The target is an SM-20-related protein from Pseudomonadota.

Target sequence: MLTDVVLDQIAEDLSQQSWSVQTDAIPEEFLIALREQLLHMNQQDFQLAGIGRSQDHMLAPSIRRDKVRWIEGETPAERLWLEWAAHLQRGLNRRLFMGLFSFESHFAHYRPGDFYKKHFDAFRPDGLERGARRELSLVVYLNPDWIDGDGGELVLFDPRSDGEICRIHPQYGTVVVFLSTEVPHEVLPAGRDRYSIAGWFRLNGSLAERPDPPR

Starting minibinder: SDEELIREYRDAKRRLISLGYQYSKALDEGPEESPEALSRLRAQMEEMARTHGMEDQLKDALERLAARR

The two are predicted to dock like this:
């Protein structure tokens, strides 16, 4: 699970800069289990990812080209993942008073040349979107032996200056956490297949009249 | 304008997260931290949340923490 030292570091980073990158935050046995599941999944398990939510959801290949497979806790590896995410949720709630209530996540696959143009994962909430607002974004990478020439970086930007603040190789075991409304980001094209798990912690919709079940 | 409102919301969210971190650290000090200092931090968090539409988020977070501590 997560250590207090790592949780403290993530909380400090989020409080100071809205994002954190960690390389020792997830147990190796969890990564092994998730990687094994990934290697045995077939192409029909994945579907093209869209943009927008609910009735505004649409496919936009000029904006994003990844394929995804939602995680529902149906395998032992997925249950380990969800247990780890729950520990992160509790640890950050205790340290930052964030009110994180529920969690959704999926495997993501970018084929060579696939990308995701610069975007925010969430905008300032309004009354219609308060019920399932994404508050904190989480990415874990599952690509061993990633090198500079492979491309595929996650690039984080400053929302005010629009300047680049960080580039992150999608190297196996790297964990990235950032406030969903604060950090615009993109995925650059890679020369090889690029795998990750992307997840979002959401606020409680019942505070705005539509409760979300916990996960 | 809409861009100003979004920028103000982001700034407020960053400040609220920072105050929450400070409040958490103050609670961890236990009896060594004065009740007045804790009250001031909490009042700052509540005011920030109220003026920027984050009251429900903060109220939920404080209620869950009170049940645990």
């Amino acid at each position: 699970m997560l250590t207090d030292v790592v949780l403290d570091q993530i909380a400090e980073d989020l409080s100071q800069q809205s994002w954190s990158v960690q390389t020792d935050a997830i147990p190796e046995e969890f990564l092994i289990a998730l990687r094994e599941q990934l290697l045995h999944m077939n192409q029909q398990d994945f579907q093209l990812a869209g943009i927008g939510r609910s009735q505004d959801h649409m496919l936009a290949p000029s904006i994003r080209r990844d394929k995804v497979r939602w995680i529902e806790g149906e395998t032992p590896a997925e249950r380990l993942w969800l247990e780890w995410a729950a520990h992160l949720q509790r640890g950050l709630n205790r340290r930052l008073f964030m009110g994180l209530f529920s969690f959704e996540s999926h495997f993501a696959h970018y084929r060579p040349g696939d990308f995701y143009k610069k975007h925010f994962d969430a905008f300032r909430p309004d009354g219609l979107e308060r019920g399932a607002r994404r508050e904190l974004s989480l990415v874990v990478y599952l690509n061993p032996d990633w090198i500079d020439g492979d491309g595929g970086e996650l690039v984080l930007f400053d929302p005010r200056s629009d300047g680049e603040i960080c580039r992150i190789h999608p190297q196996y075991g790297t964990v990235v956490v950032f406030l969903s409304t604060e950090v615009p980001h993109e995925v650059l094209p890679a020369g090889r297949d690029r795998y990750s798990i992307a997840g979002w912690f959401r606020l409680n919709g019942s505070l705005a009249e539509r409760p979300d079940p916990p996960r | 304008s809409d861009e100003e409102l979004i920028r103000e919301y982001r700034d407020a969210k960053r400040r609220l997260i920072s105050l929450g971190y400070q409040y958490s650290k103050a609670l961890d000090e236990g009896p060594e931290e004065s009740p007045e200092a804790l009250s001031r931090l909490r009042a700052q968090m509540e005011e920030m949340a109220r003026t920027h539409g984050m009251e429900d988020q903060l109220k939920d977070a404080l209620e869950r923490l009170a049940a645990r501590r």

All structures and outcomes here are computed predictions, and none has been checked by experiment.

## Trial 1: Positions 18, 20 and 60

Consider Ser18→Asn/Gly20→Tyr/Asp60→Gly, which is predicted to worsen binding. On the binder's first helix, Tyr20 lies against target Arg95, Leu96 and Phe97, which glycine only grazes, while Asn18 stays at the fringe of target Ser15. On the third helix, Gly60 gives up target Leu207. The binder shifts, and its Ile17 leaves target Met98. The starting design remains the template, the best design so far.

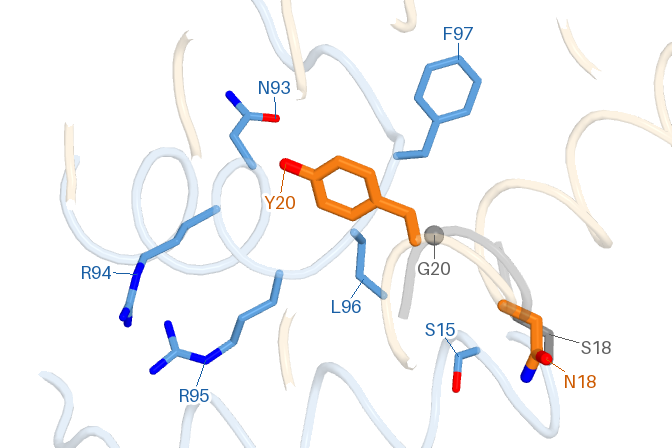
Gly20→Tyr and Ser18→Asn near target Ser15 and Arg95 to Phe97, with old side chains gray, new ones orange and target residues blue. Dashes in these pictures mark polar contacts in a single prediction; the text goes by what most predictions agree on, which may be fewer bonds.

## Trial 2: Positions 21 and 61

Per the model, Tyr21→Thr/Ala61→Val probably impairs recognition severely, leaving no reliable binding position. In the template, Tyr21 spans target Ala11, Glu12, Ser15 and Leu96, and Ala61 meets target Phe97. Threonine may be too short to replace the ring, or valine too bulky beside Phe97.

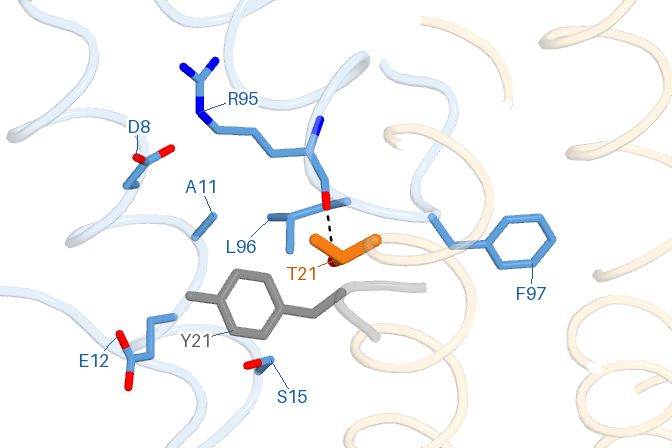
Tyr21→Thr near target Ala11, Glu12, Ser15 and Leu96.

## Trial 3: Positions 21 and 57

Under Tyr21→Phe/Gln57→Ile, predicted binding is far worse, and the binder cannot be placed with confidence. Phenylalanine keeps the ring of Tyr21 but lacks its hydroxyl. Isoleucine cannot reproduce the hydrogen bonds from Gln57 to target Glu135 and the Met98 backbone. Either loss of polarity could be responsible.

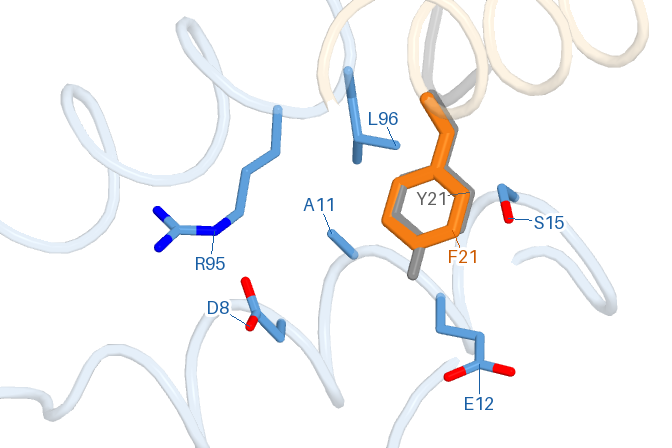
Tyr21→Phe near target Asp8, Ala11, Glu12 and Leu96.

## Trial 4: Positions 10 and 57

Owing to Arg10→Lys/Gln57→Asp, the modelled complex strengthens. Lys10 keeps the hydrogen bond to the target's Thr181 backbone but drops arginine's contacts with Phe120, Pro159 and Glu182. The shorter Asp57 trades glutamine's hydrogen bonds for contact with target Phe97. As the binder resettles, its Arg14 reaches target Leu179 and bonds to the backbone of target Leu14 and Ser15, which may contribute to the gain. This variant becomes the template.

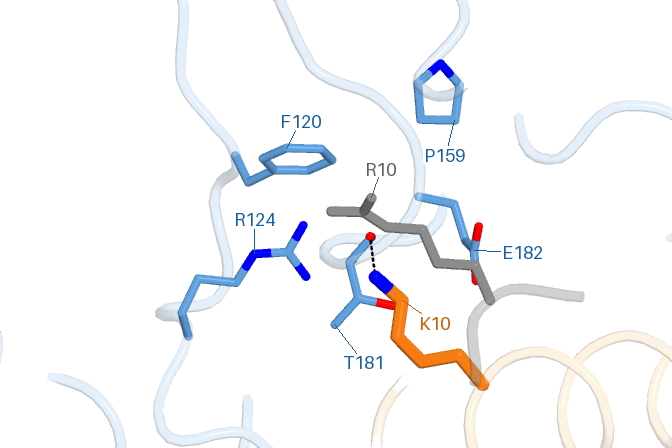
Arg10→Lys near target Phe120, Thr181 and Glu182.

## Trial 5: Positions 20 and 65

For Gly20→His/Leu65→Val, the computed verdict is strongly destabilizing. His20 gains contact with target Leu96 and Phe97, but the shorter Val65, on the third helix, releases target Arg95 and Leu96 and only brushes Arg94. Binder Arg14 also loses its newly gained contacts. Here the added ring apparently fails to offset these losses.

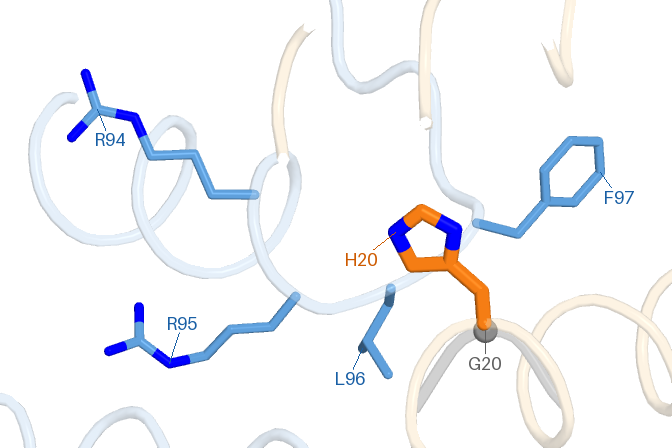
Gly20→His near target Leu96 and Phe97.

## Trial 6: Positions 24 and 69

Consider Ser24→Phe/Arg69→Gly, which is expected to worsen binding greatly. Phe24 keeps serine's contact with target Arg95 and adds Arg94, while the terminal Gly69 loses a faint touch on that same Arg94. Binder Ile17 and Met54 both come away from target Phe97, suggesting that the change costs valuable hydrophobic packing.

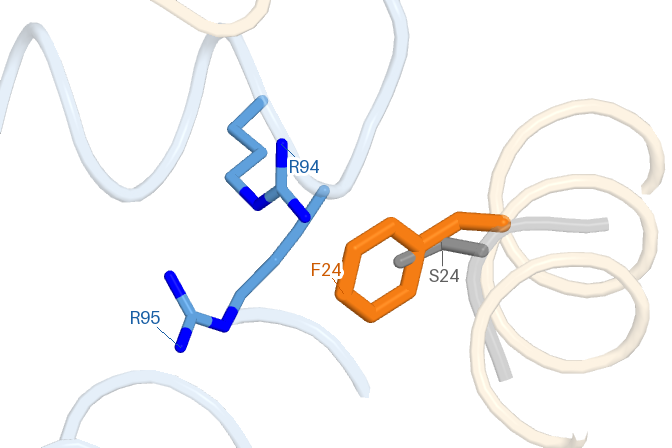
Ser24→Phe near target Arg94 and Arg95.

## Trial 7: Positions 14, 54 and 65

Per the model, Arg14→Ala/Met54→Gly/Leu65→Val probably impairs recognition severely, and no dependable complex emerges. Alanine removes the hydrogen bonds from Arg14 to target Leu14, Ser15 and Ser18. Glycine removes a side chain from target Phe97, and valine shortens the reach toward target Arg95 and Leu96. The three losses cannot be weighed separately.

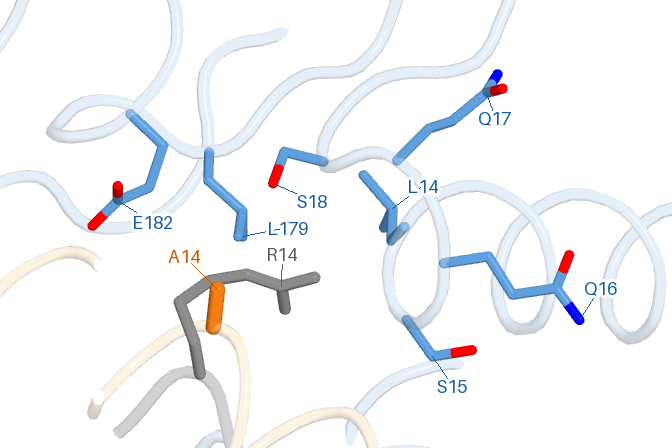
Arg14→Ala near target Leu14, Ser15, Ser18 and Glu182.

## Trial 8: Positions 10 and 17

Under Lys10→Arg/Ile17→Leu, modelled binding is far worse, with no trustworthy placement. In the template, Lys10 bonds to target Thr181, and Ile17 nestles among target Leu96, Phe97 and Leu179. Since Arg10 makes the same bond in the starting design, suspicion falls on leucine's different branching, although that swap is not tested alone.

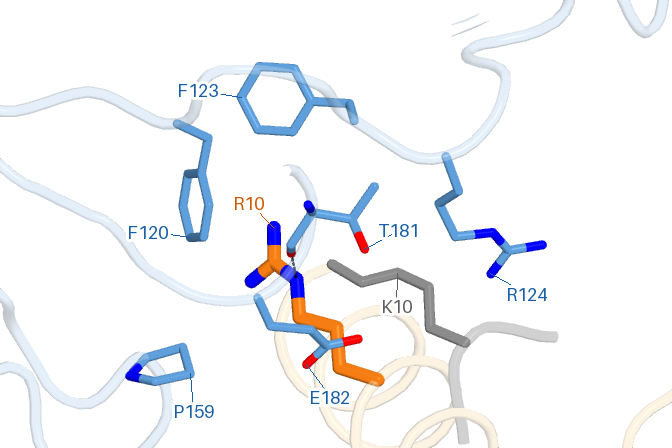
Lys10→Arg near target Phe120, Thr181 and Glu182.

## Trial 9: Positions 20 and 66

Owing to Gly20→Gln/Ala66→Gly, the predicted complex weakens sharply and its geometry becomes uncertain. Gly20 lies close to target Arg95 and Phe97, so glutamine may crowd them in this template. Ala66 has no lasting target contact, but glycine there could loosen the third helix.

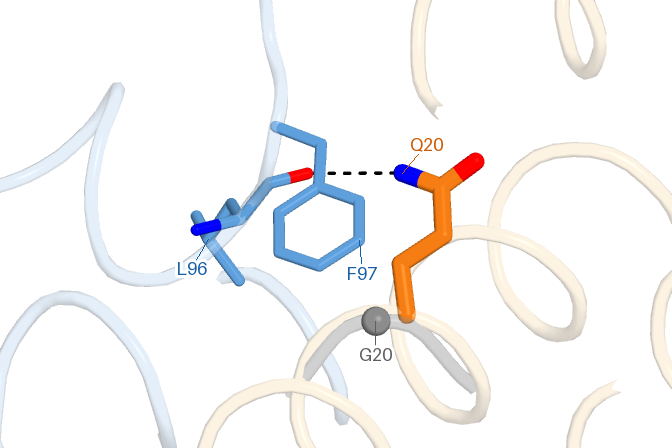
Gly20→Gln near target Leu96 and Phe97.

## Trial 10: Positions 14 and 16

For Arg14→Gly/Leu16→Tyr, the computed verdict is strongly destabilizing, with no credible docking. Glycine erases the hydrogen bonds of Arg14 and may soften the first helix, while tyrosine puts a larger ring where Leu16 meets target Phe97. Both variants lacking Arg14 fare badly, though each carries other swaps.

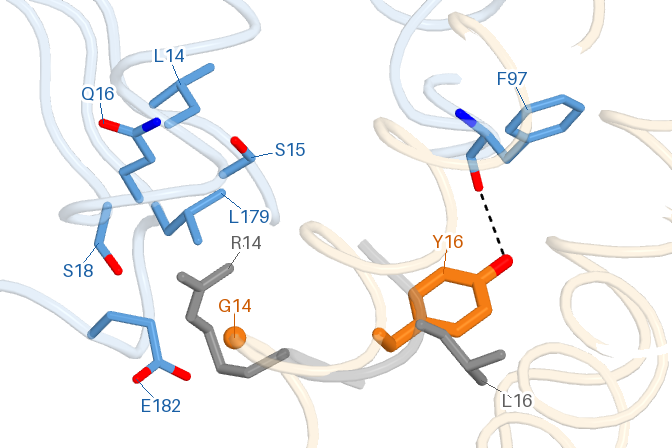
Arg14→Gly and Leu16→Tyr near target Ser15, Phe97 and Glu182.

## Trial 11: Positions 61 and 65

Consider Ala61→Ser/Leu65→Val, which is predicted to improve binding. Ser61 stays against target Phe97 and adds a hydrogen bond to its backbone. Val65 meets target Arg94 and Phe97 in place of Arg95 and Leu96. The binder shifts, and its Arg14 exchanges backbone bonds for a salt bridge with target Glu182. Because Val65 also appears in two poorer variants, the small, polar serine is a plausible source of the gain. Both swaps enter the template.

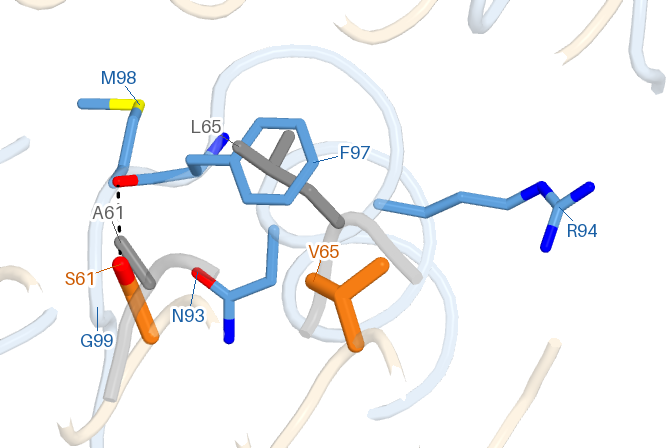
Ala61→Ser and Leu65→Val near target Arg94 and Phe97, with the old binder laid onto the new pose.

## Trial 12: Positions 18, 20 and 27

Per the model, Ser18→Leu/Gly20→His/Leu27→Tyr probably enhances recognition. Two marginal contacts become substantial: Leu18 rests on target Ser15, and His20 covers target Arg95, Leu96 and Phe97. Position 27 remains peripheral, skimming target Arg94 instead of Phe97. As the binder moves, its Leu16 and Ile17 reach target Phe97, and its Tyr21 forms a backbone hydrogen bond with target Arg95. Fuller packing along the first helix may explain the gain, and all three swaps join the template.

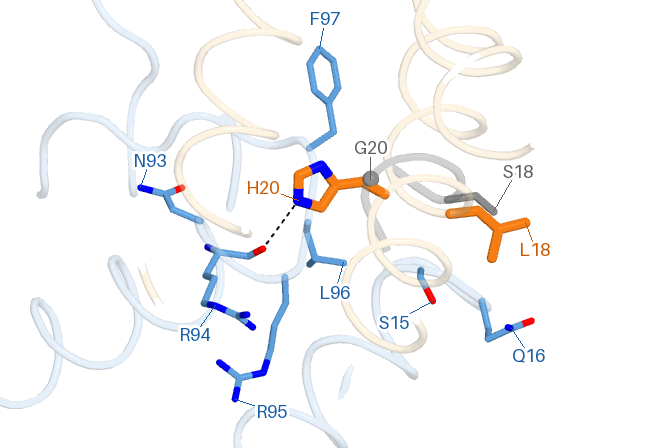
Gly20→His and Ser18→Leu near target Ser15 and Arg95 to Phe97.

## Trial 13: Positions 10 and 20

Under Lys10→Gln/His20→Gln, predicted binding is essentially unaffected. Gln10 keeps the bond to the target's Thr181 backbone and adds contact with Phe120 and Glu182, so a positive charge seems dispensable. Gln20 replaces ring packing with hydrogen bonds to the backbone of target Leu96 and Phe97, while binder Ile17 slips off target Ser15 and Leu96. Gains and losses appear to balance, and the template is retained.

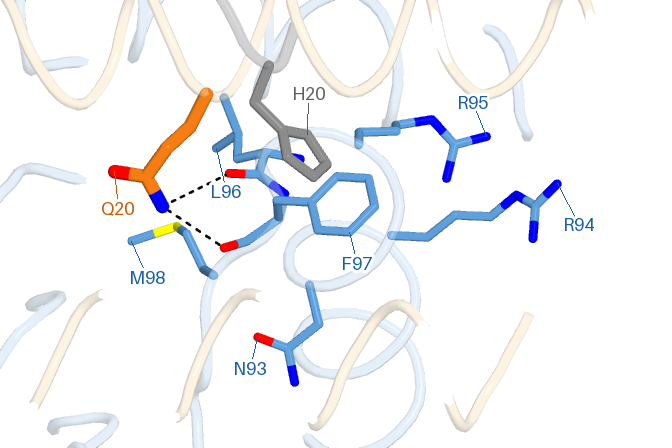
His20→Gln near target Arg95, Leu96 and Phe97.

## Trial 14: Positions 20 and 65

Owing to His20→Gly/Val65→Leu, the modelled complex weakens greatly. Glycine surrenders most of the contact with target Arg95 to Phe97. Leu65 touches target Arg94 and Phe97 but lacks the hydrogen bond from the Val65 backbone to Arg94. Binder Leu16 and Ile17 also leave Phe97. The pair that is unfavorable in trial 5 is thus favored once the binder carries Leu18, Tyr27 and Ser61.

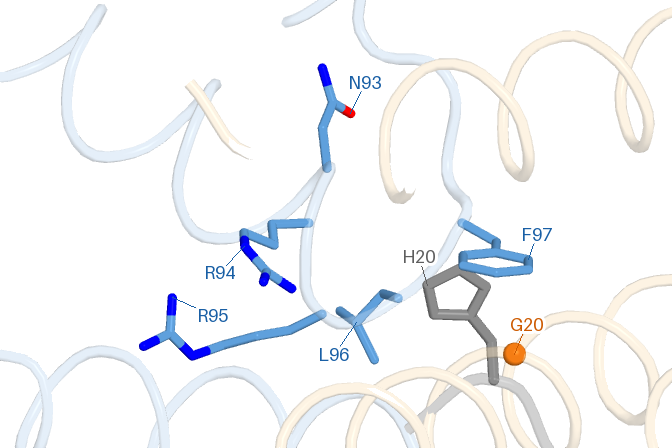
His20→Gly near target Arg95, Leu96 and Phe97.

## Trial 15: Positions 17, 57 and 58

For Ile17→Phe/Asp57→Glu/Leu58→Ile, the computed verdict is strongly destabilizing. Glu57 and Ile58 both preserve contact with target Phe97. Phe17 reaches target Met98 but loses Leu96, and binder Tyr21 parts from target Ser15 and Leu96. The larger ring may disturb its neighbor's fit, though the other swaps cannot be excluded.

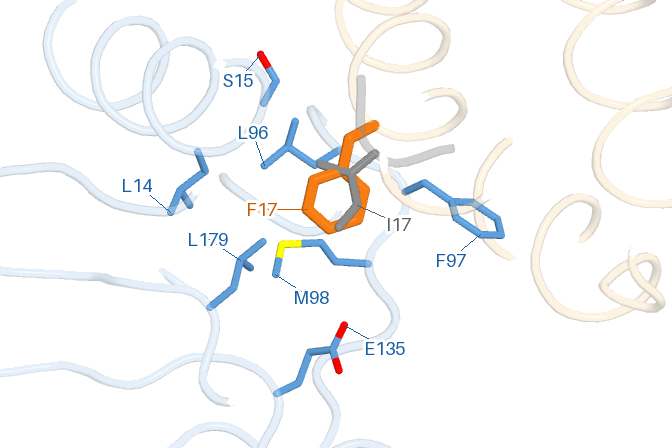
Ile17→Phe near target Leu96, Phe97, Met98 and Leu179.

## What the target wants

The best design comes from trial 12 and is predicted to bind far better than the start. It carries Arg10→Lys/Ser18→Leu/Gly20→His/Leu27→Tyr/Gln57→Asp/Ala61→Ser/Leu65→Val.

Final sequence: SDEELIREYKDAKRRLILLHYQYSKAYDEGPEESPEALSRLRAQMEEMARTHGMEDDLKDSLERVAARR

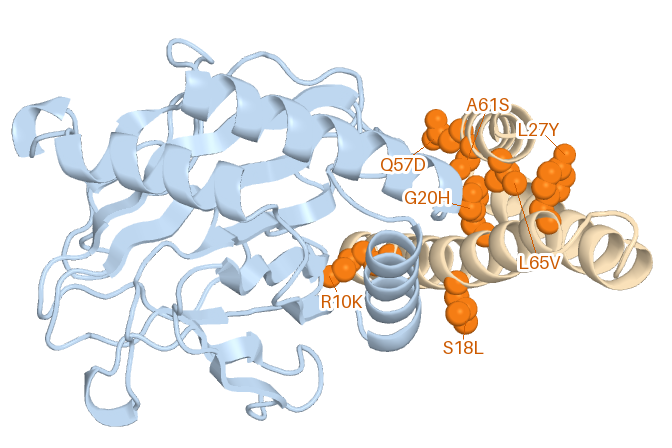
The final complex, with the target pale blue, the binder pale orange and side chains that differ from the start as orange spheres.

The predictions favor a binder that surrounds target Phe97 with two helices. Binder Leu16, Ile17, Met54 and Leu58 supply hydrophobic surface, alongside the short, polar Asp57 and Ser61. Binder Leu18 and Tyr21 extend the packing to the target helix bearing Ser15. In this setting, His20 with Val65 is favored, and Gln20 is tolerated alongside Gln10.

Around this core, the favored designs have a hydrogen bond donor at position 10 for the target's Thr181 backbone, and arginine at 14 near target Glu182. Binder Asp11, Lys13 and Asp28 form salt bridges with target Arg160, Glu135 and Arg94, respectively, though no trial tests them.

The predictions disfavor variants that replace Ile17 or Tyr21, even conservatively, strip away Arg14, or put a large ring at 16 or 24. Every trial combines swaps, so these preferences are inferences that may change with the template.